The starting design is a nanobody (VHH) directed at a DUF1878 family protein from Halobacillus.

Target sequence: MEREDSYKDLHFQVHLLLNVKEMKHYPFTQMVIKHGLTEAEYLETIRLFEELEHTYEQDQEDGLIDHSPLLIHFAGMLCYKMPVEATIMAMYEENIHPSLTDRLLKLIRI

Starting nanobody: QVQLQESGGGLVQAGGSLRLSCAASGSTFGIINMGWYRQAPGKQREFVAISVRDLEIYAGSVKGRFTISRDNAKNTVYLQMNSLEPEDTAVYYCNVGSPGRQYWGQGTQVTVSA

Folding the sequences together gives this model.
């Protein structure tokens, strides 16, 4: 069908855009595209980030110091297409939820 | 649904090593995290090490001394404990599961004498 050929051309054109210099500032967005997340998977991922940021804010207000449950929840619910550590690094570099992201990085890097 | 068999505990002198094992059986297909917690007398249970997806995470007090590993074919998680200190004395619990559904072992005693 002509629609299927049009989608193949669009896919190619998107991948050309991934190689332009400006995309280096959007490593999380690049991962979403390169790993082929659907819109539903992307929106679920964004909602996961928002849920965990809220949980983190509540945990800090409650004085909790053990944040390993946040990382377990993140890793367990993150879209299977996305590697966990690389995703956290990409969020950090794109400045997505920076307080949450910084906490998660401290759990996995140090 | 999931049964855990822990082993490898015991008595060891400071500076020694032990290797803990925990084998999971039953409905193991959905297990995402496998790990270890410990509880010393009169203290709350504390995190030791967890393996989840591509990550291995350690409590600061054991980092560099303990190594977690998994054998997914055997549904078994291991904790290699080196350079043991008296402060590592505790009951060590295996923990496996997924968000919202966690299973715990019965615990194995580790005692480190000065």
């Amino acid at each position: 069908m002509e629609r299927e050929d049009s989608y193949k051309d669009l896919h190619f054109q998107v991948h050309l855009l991934l190689n332009v210099k400006e995309m280096k500032h959007y490593p999380f967005t690049q991962m979403v595209i390169k790993h082929g997340l659907t819109e539903a998977e992307y929106l679920e991922t964004i909602r996961l980030f928002e849920e965990l940021e809220h949980t983190y804010e509540q945990d800090q207000e409650d004085g909790l110091i053990d944040h390993s449950p946040l990382l377990i929840h993140f890793a367990g619910m993150l879209c299977y297409k996305m590697p966990v550590e690389a995703t956290i690094m990409a969020m950090y570099e794109e400045n997505i939820h920076p307080s949450l992201t910084d906490r998660l990085l401290k759990l996995i890097r140090i | 649904q999931v049964q855990l068999q822990e082993s490898g505990g015991g008595l060891v002198q400071a500076g020694g090593s032990l290797r803990l094992s925990c084998a999971a059986s039953g409905s193991t297909f959905g297990i995402i995290n496998m790990g270890w917690y410990r509880q010393a007398p009169g203290k709350q249970r504390e995190f030791v090490a967890i393996s989840v997806r591509d990550l291995e995470i350690y409590a600061g007090s054991v980092k560099g001394r303990f190594t977690i590993s998994r054998d997914n074919a055997k549904n078994t998680v291991y904790l290699q404990m080196n350079s043991l200190e008296p402060e590592d004395t505790a009951v060590y619990y295996c923990n496996v599961g997924s968000p919202g559904r966690q299973y715990w072992g019965q615990g194995t005693q580790v005692t480190v004498s000065a």

Residues are numbered sequentially along each chain, not by an antibody scheme. All structures here are computed, and every gain, loss or tie is likewise an estimate rather than a measurement.

The binder sits against a target helix and the loop that follows it. In CDR1, Ile32 touches the target's Gly76 and Asn33 its Ile72. In CDR2, Ile50, Val52 and Ile57 cover the target's Ile72, Ala75 and Leu71, respectively, while Leu55 lies against its Leu71, Val84, Glu85 and Ile108. The binder's Arg53 hydrogen-bonds to the target backbone at Ala75, Leu78 and Met82, and Asp54 does so at Val84 and Glu85. Pro99 in CDR3 rests on the target's His73, Gly76 and Met77, and framework Lys63 reaches its Ile110. This design is the first baseline.

## Design 1: positions 54, 55 and 99

With aspartate 54 to arginine, leucine 55 to lysine and proline 99 to glutamate, the binder is predicted to rank far below the baseline. No reliable pose emerges. Arginine might seem a good partner for the target's Glu85, but Asp54 bonds to the backbone there. The other mutations put charges on largely nonpolar contacts, so any of the three could be responsible.

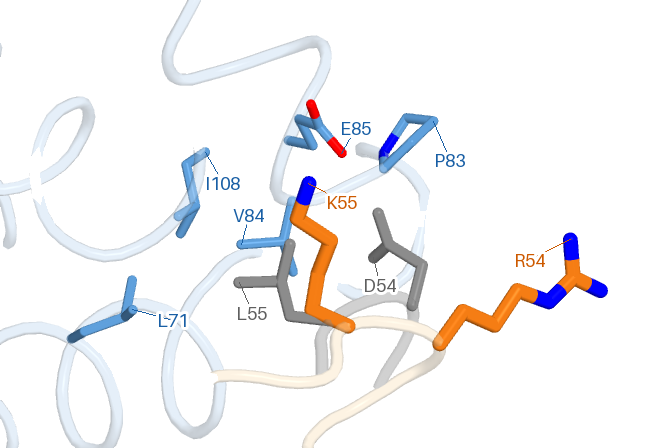
Leucine 55 to lysine and aspartate 54 to arginine, laid onto the baseline pose near the target's Leu71, Val84 and Glu85, with old side chains gray, new ones orange and target residues blue. Dashes in these pictures mark polar contacts in a single prediction; the discussion ignores those that don't recur across predictions.

## Design 2: position 99

The proline 99 to tyrosine form of the binder is expected to grip the target less tightly. Proline lies on the target's His73, Gly76 and Met77. Tyrosine is larger and frees the backbone, which may unsettle CDR3 in this sequence, but no dependable placement is available to show it.

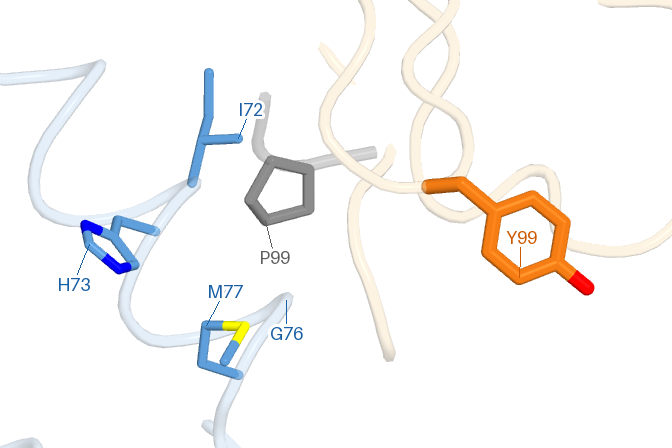
Proline 99 to tyrosine, laid onto the baseline pose by the target's Ile72, His73, Gly76 and Met77.

## Design 3: positions 32, 53, 54 and 98

Combining isoleucine 32 to asparagine, arginine 53 to glycine, aspartate 54 to glutamate and serine 98 to tyrosine gives a much weaker predicted hit than the baseline. Its position on the target is uncertain. Glycine cannot replace the arginine side chain's hydrogen bonds to the target loop, and glutamate moves the neighboring carboxylate outward. Both are plausible causes, though neither is isolated.

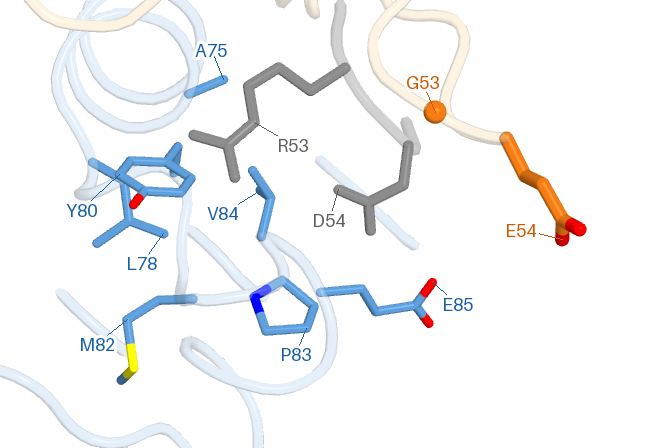
Arginine 53 to glycine and aspartate 54 to glutamate, with the target's Leu78, Met82, Val84 and Glu85.

## Design 4: positions 32, 50, 52 and 54

When isoleucine 32 to threonine, isoleucine 50 to tyrosine, valine 52 to methionine and aspartate 54 to phenylalanine are introduced, predicted binding declines sharply. The binder finds no convincing pose. Larger side chains may crowd the target's Ile72 and Ala75, and phenylalanine has no polar group to offer the backbone at its Val84 and Glu85.

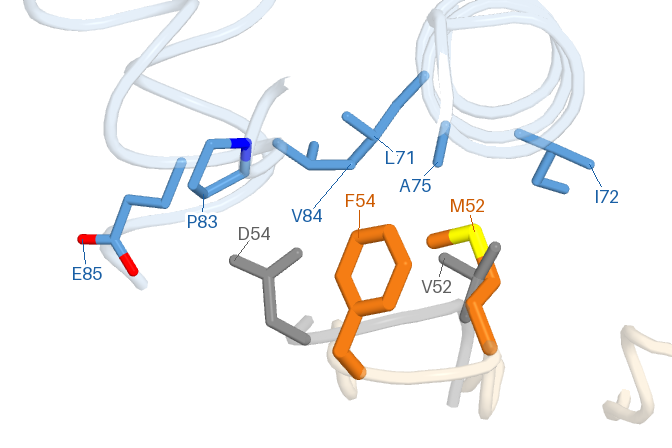
Aspartate 54 to phenylalanine and valine 52 to methionine, near the target's Ala75, Val84 and Glu85.

## Design 5: positions 33, 53 and 54

Introduced into the baseline, asparagine 33 to isoleucine, arginine 53 to glycine and aspartate 54 to glutamate produce a large computed loss in binding. The pose is again unresolved. Isoleucine could in principle suit the target's Ile72, which Asn33 touches, but the two CDR2 mutations shared with design 3 point suspicion at the backbone hydrogen bonds.

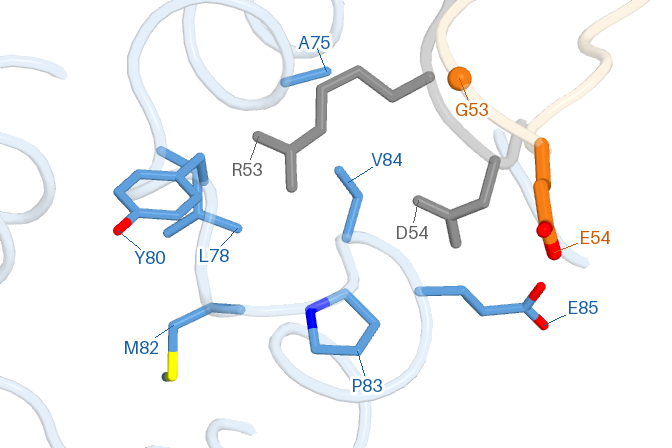
Arginine 53 to glycine and aspartate 54 to glutamate, laid onto the baseline pose beside the target's Leu78, Met82 and Val84.

## Design 6: positions 52, 53, 54 and 99

With valine 52 to tryptophan, arginine 53 to serine, aspartate 54 to histidine and proline 99 to alanine, the modelled complex seems far more loosely bound. No trustworthy arrangement appears. Serine is probably too short to reach the target loop as arginine does, histidine lacks aspartate's negative charge, and tryptophan may not fit over the target's Ala75.

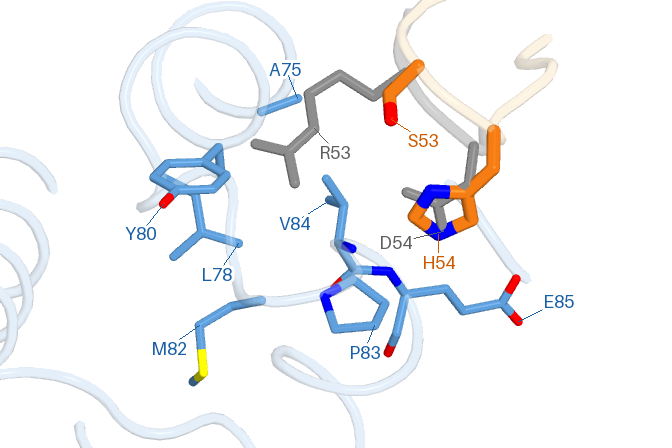
Arginine 53 to serine and aspartate 54 to histidine, laid onto the baseline pose near the target's Ala75, Met82 and Val84.

## Design 7: position 98

With serine 98 to threonine, the binder likely ranks below the baseline in predicted binding. Ser98 has no consistent target contact and the variant has no reliable pose, so contacts do not explain the loss. The branched side chain might alter the shape of CDR3.

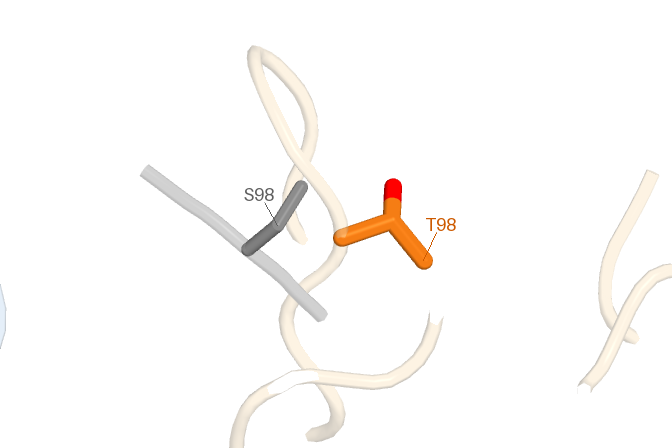
Serine 98 to threonine, laid onto the baseline pose, with no target residue near enough to draw.

## Design 8: positions 33, 55, 56 and 100

The form carrying asparagine 33 to leucine, leucine 55 to isoleucine, glutamate 56 to leucine and glycine 100 to arginine is predicted to grip the target more tightly. Ile55 keeps the target's Leu71, Val84 and Ile108 and trades Glu85 for Ala75, suggesting that its branching suits this nonpolar patch. Arg100 gains contact with the target's Met77. Leu33 gives up the contact with the target's Ile72, and position 56 still makes no steady contact.

Elsewhere, the binder's Phe47 and Ile57 now meet the target's Ile72, and Arg53 exchanges its backbone bond at Ala75 for one at Tyr80. The credit cannot be divided, and all four mutations enter the new baseline.

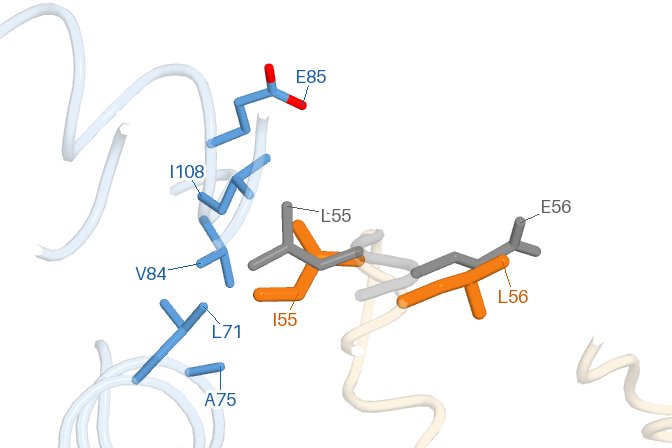
Leucine 55 to isoleucine and glutamate 56 to leucine, with the target's Leu71, Ala75, Val84 and Ile108.

## Design 9: position 99

The binder with proline 99 to tyrosine is a stronger predicted hit than the current baseline. Proline here touches the target's Gly76 and Met77. Tyrosine keeps these, spreads onto Ile72 and His73, and hydrogen-bonds to His73. The same mutation lost ground in design 2, so its value evidently depends on the surrounding sequence, perhaps on the neighboring Arg100. Tyr99 joins the baseline.

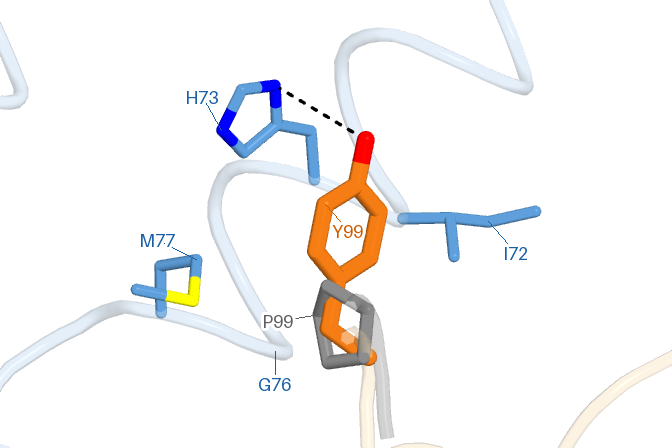
Proline 99 to tyrosine, with the target's Ile72, His73, Gly76 and Met77.

## Design 10: positions 50, 54, 99 and 100

When isoleucine 50 to arginine, aspartate 54 to asparagine, tyrosine 99 to serine and arginine 100 to glutamine are introduced, computed binding falls steeply. No credible pose remains. Arginine brings a charge to the target's nonpolar Ile72, serine removes the ring covering the helix, and asparagine neutralizes the group facing the target backbone. Their separate costs are unknown.

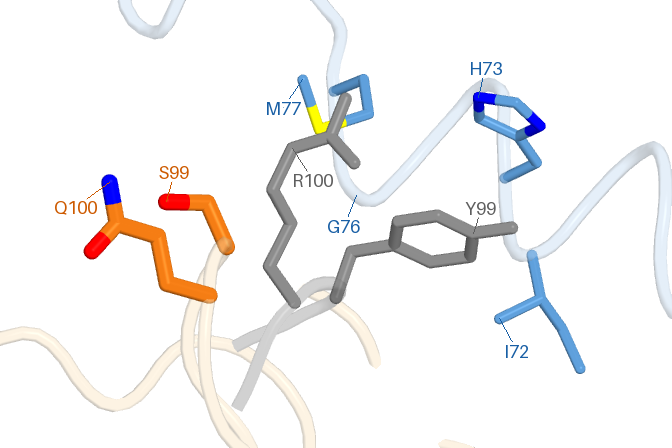
Tyrosine 99 to serine and arginine 100 to glutamine, laid onto the baseline pose by the target's His73, Gly76 and Met77.

## Design 11: positions 32, 50 and 101

Together, isoleucine 32 to asparagine, isoleucine 50 to leucine and arginine 101 to leucine produce a predicted gain in binding. Leu50 touches the target's Ile72 just as isoleucine did, Asn32 drops the contact with its Gly76, and position 101 has no steady contact either way. Leucine may fit Ile72 more comfortably, but the contacts do not account for the gain. All three mutations are carried into the baseline.

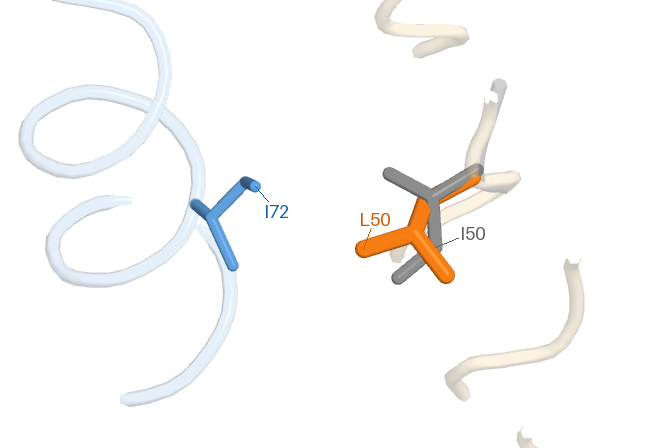
Isoleucine 50 to leucine, beside the target's Ile72.

## Design 12: positions 53, 54, 55 and 99

With arginine 53 to glycine, aspartate 54 to glutamate, isoleucine 55 to leucine and tyrosine 99 to proline, the modelled complex seems much looser. It has no well-defined pose. In the baseline, Arg53 bonds to the target backbone at Leu78, Cys79, Tyr80 and Met82. Removing that side chain probably matters, although the other mutations also disturb contact positions.

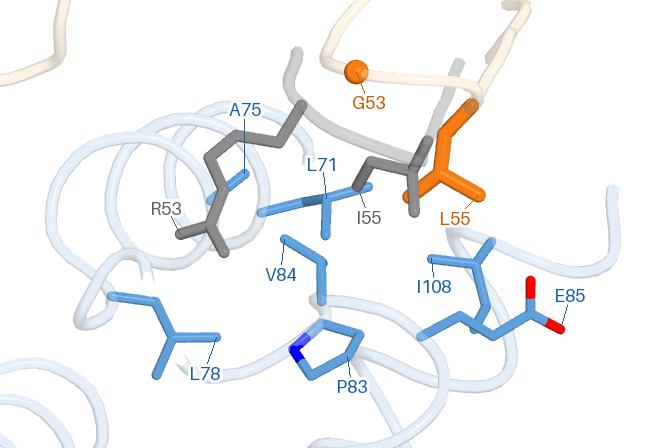
Isoleucine 55 to leucine and arginine 53 to glycine, with the target's Leu71, Ala75, Leu78 and Val84.

## Design 13: positions 50, 53, 54 and 99

With leucine 50 to phenylalanine, arginine 53 to alanine, aspartate 54 to tyrosine and tyrosine 99 to arginine, the binder is expected to rank well below the baseline. It cannot be placed with confidence. Both polar anchors of CDR2 are replaced, and a flexible, charged chain is probably a poor substitute for the ring lying over the target's Gly76.

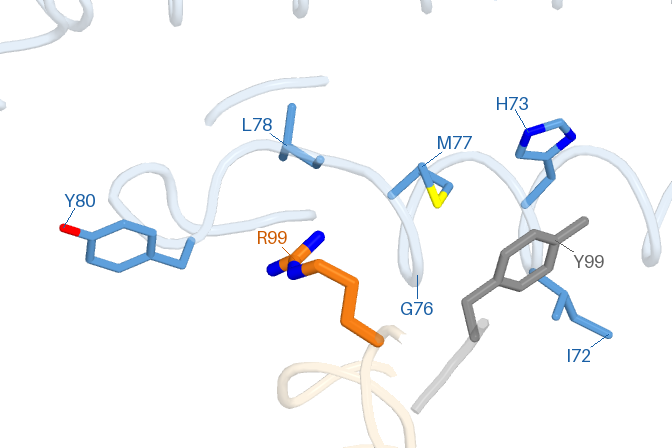
Tyrosine 99 to arginine, laid onto the baseline pose near the target's Ile72, His73, Gly76 and Met77.

## Design 14: positions 53, 55 and 99

The arginine 53 to lysine, isoleucine 55 to leucine and tyrosine 99 to leucine form is predicted to grip far less tightly. Its pose is unreliable. Lysine keeps the charge but lacks arginine's broad fan of hydrogen-bond donors, which suits a loop's backbone carbonyls. Losing Ile55 and Tyr99 could also explain the drop.

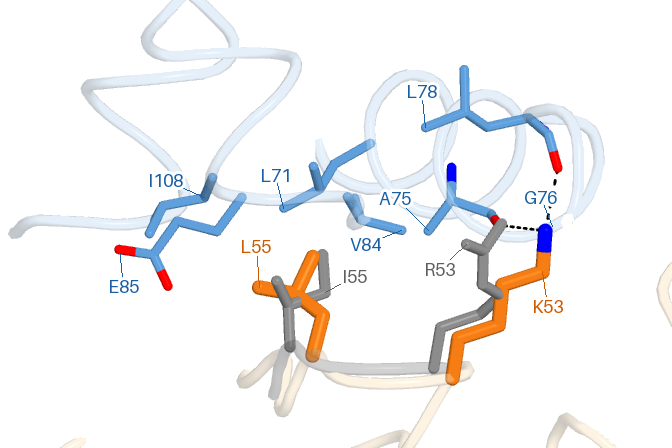
Arginine 53 to lysine and isoleucine 55 to leucine, with the target's Leu71, Ala75, Leu78 and Val84.

## Design 15: position 29

The binder with phenylalanine 29 to serine is a comparable hit to the baseline, by prediction. Neither side chain at this CDR1 position touches the target consistently, which fits the lack of effect. The baseline keeps Phe29.

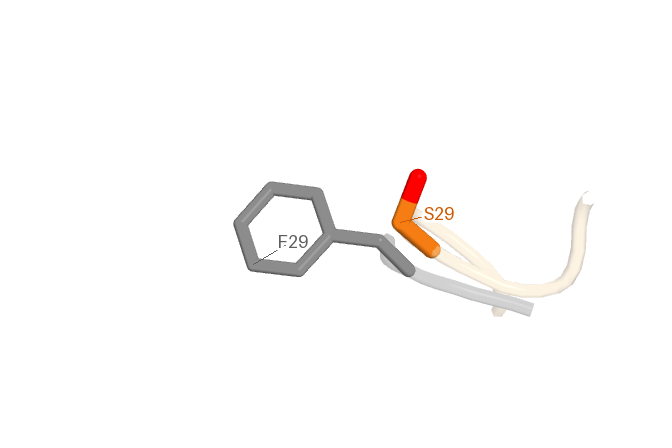
Phenylalanine 29 to serine, with no target residue close enough to show.

## Design 16: positions 50, 55, 99 and 101

When leucine 50 to isoleucine, isoleucine 55 to leucine, tyrosine 99 to proline and leucine 101 to arginine restore four starting residues, predicted binding declines greatly. The pose survives, but with thinner coverage. Leu55 misses the target's Ala75 and Glu85, Pro99 misses its Ile72, and the binder's Asp54 loses touch with its Pro83. Contacts at binder positions 50 and 101 are unchanged. Since Arg53 and Asp54 remain, the result suggests that the packing around them matters too.

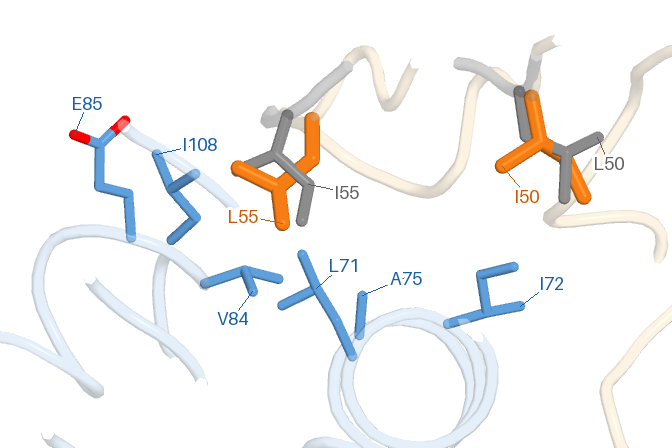
Isoleucine 55 to leucine and leucine 50 to isoleucine, with the target's Leu71, Ile72, Ala75 and Val84.

## Design 17: position 54

Introduced alone, aspartate 54 to lysine produces a large predicted loss in binding. No stable placement is found. Aspartate lies against the target's Pro83 and Val84 and bonds to the backbone of Val84 and Glu85. These residues begin a helix, where exposed amide groups welcome a short, negative acceptor. Lysine cannot fill that role, which apparently outweighs any attraction to Glu85.

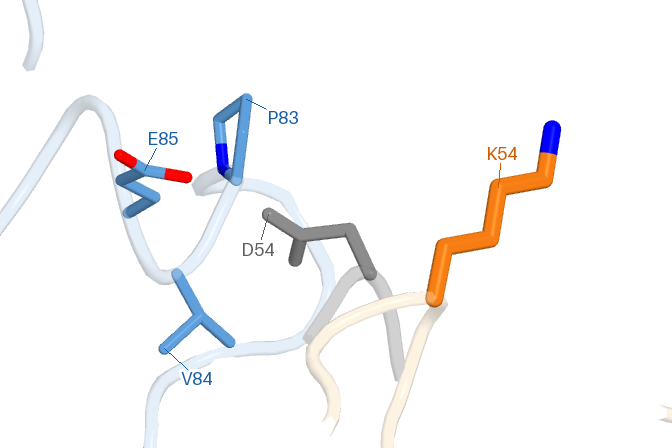
Aspartate 54 to lysine, laid onto the baseline pose by the target's Pro83, Val84 and Glu85.

## Design 18: position 57

With isoleucine 57 to tryptophan, the modelled complex seems far more loosely bound. Ile57 fits against the target's Leu71 and Ile72, whereas the variant has no dependable pose. Tryptophan is also hydrophobic, so its size and rigid shape are the likely problem.

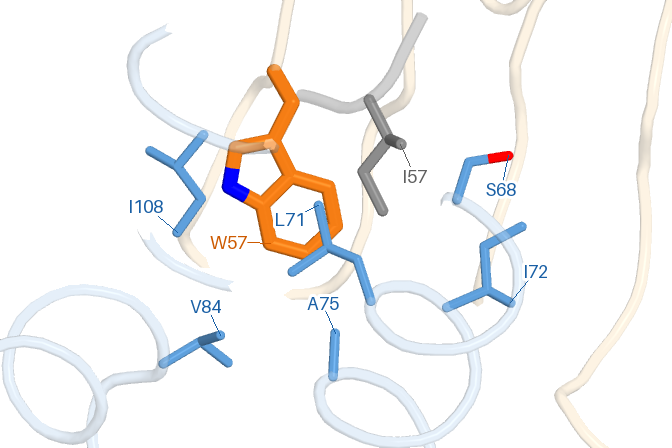
Isoleucine 57 to tryptophan, with the target's Ser68, Leu71 and Ile72.

## The resulting binder

The best overall is design 11, which has a confidently modelled interface and is predicted to bind far better than the start. It accumulates Asn32, Leu33, Leu50, Ile55, Leu56, Tyr99, Arg100 and Leu101.

Final sequence: QVQLQESGGGLVQAGGSLRLSCAASGSTFGINLMGWYRQAPGKQREFVALSVRDILIYAGSVKGRFTISRDNAKNTVYLQMNSLEPEDTAVYYCNVGSYRLQYWGQGTQVTVSA

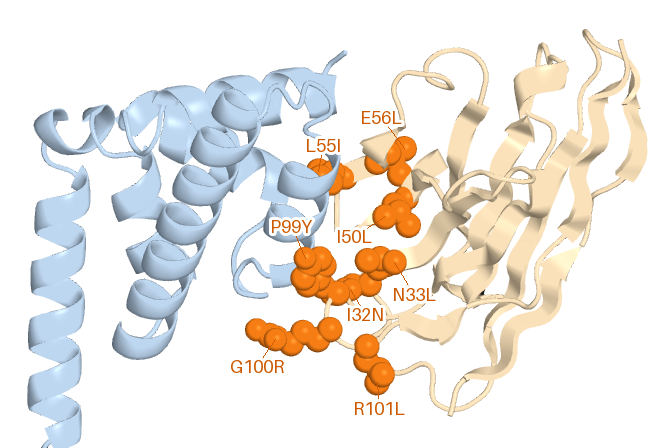
The whole final complex, with the target pale blue, the binder pale orange and the side chains that differ from the start as orange spheres.

The predictions favor a binder that grips the target's backbone through CDR2. Arg53 supplies long-reaching donors to the target loop from Leu78 to Met82, and Asp54 supplies a short acceptor at Val84 and Glu85. Every design replacing either fares much worse, though only Asp54 is tested alone.

Around that pair, they favor moderately sized nonpolar side chains: Leu50 on the target's Ile72, Val52 on its Ala75, Ile55 among its Leu71, Ala75, Val84 and Ile108, and Ile57 on its Leu71 and Ile72. Framework Phe47 adds contact with the target's Ser68 and Ile72, and Lys63 with its Leu107 and Ile110. In CDR3, Tyr99 covers the target's Ile72, His73, Gly76 and Met77, with Arg100 also on Met77. The tyrosine helps only once design 8's mutations are present, and its hydrogen bond does not persist in the final model, so ring packing may be its main contribution.

The predictions argue against lysine at binder position 54 despite the target's nearby Glu85, against tryptophan's bulk at 57 and, less directly, against charges at 50 and 55. They also caution against assuming that a position without contacts is free to change: serine is tolerated at 29, but threonine at 98 weakens the starting design's predicted binding.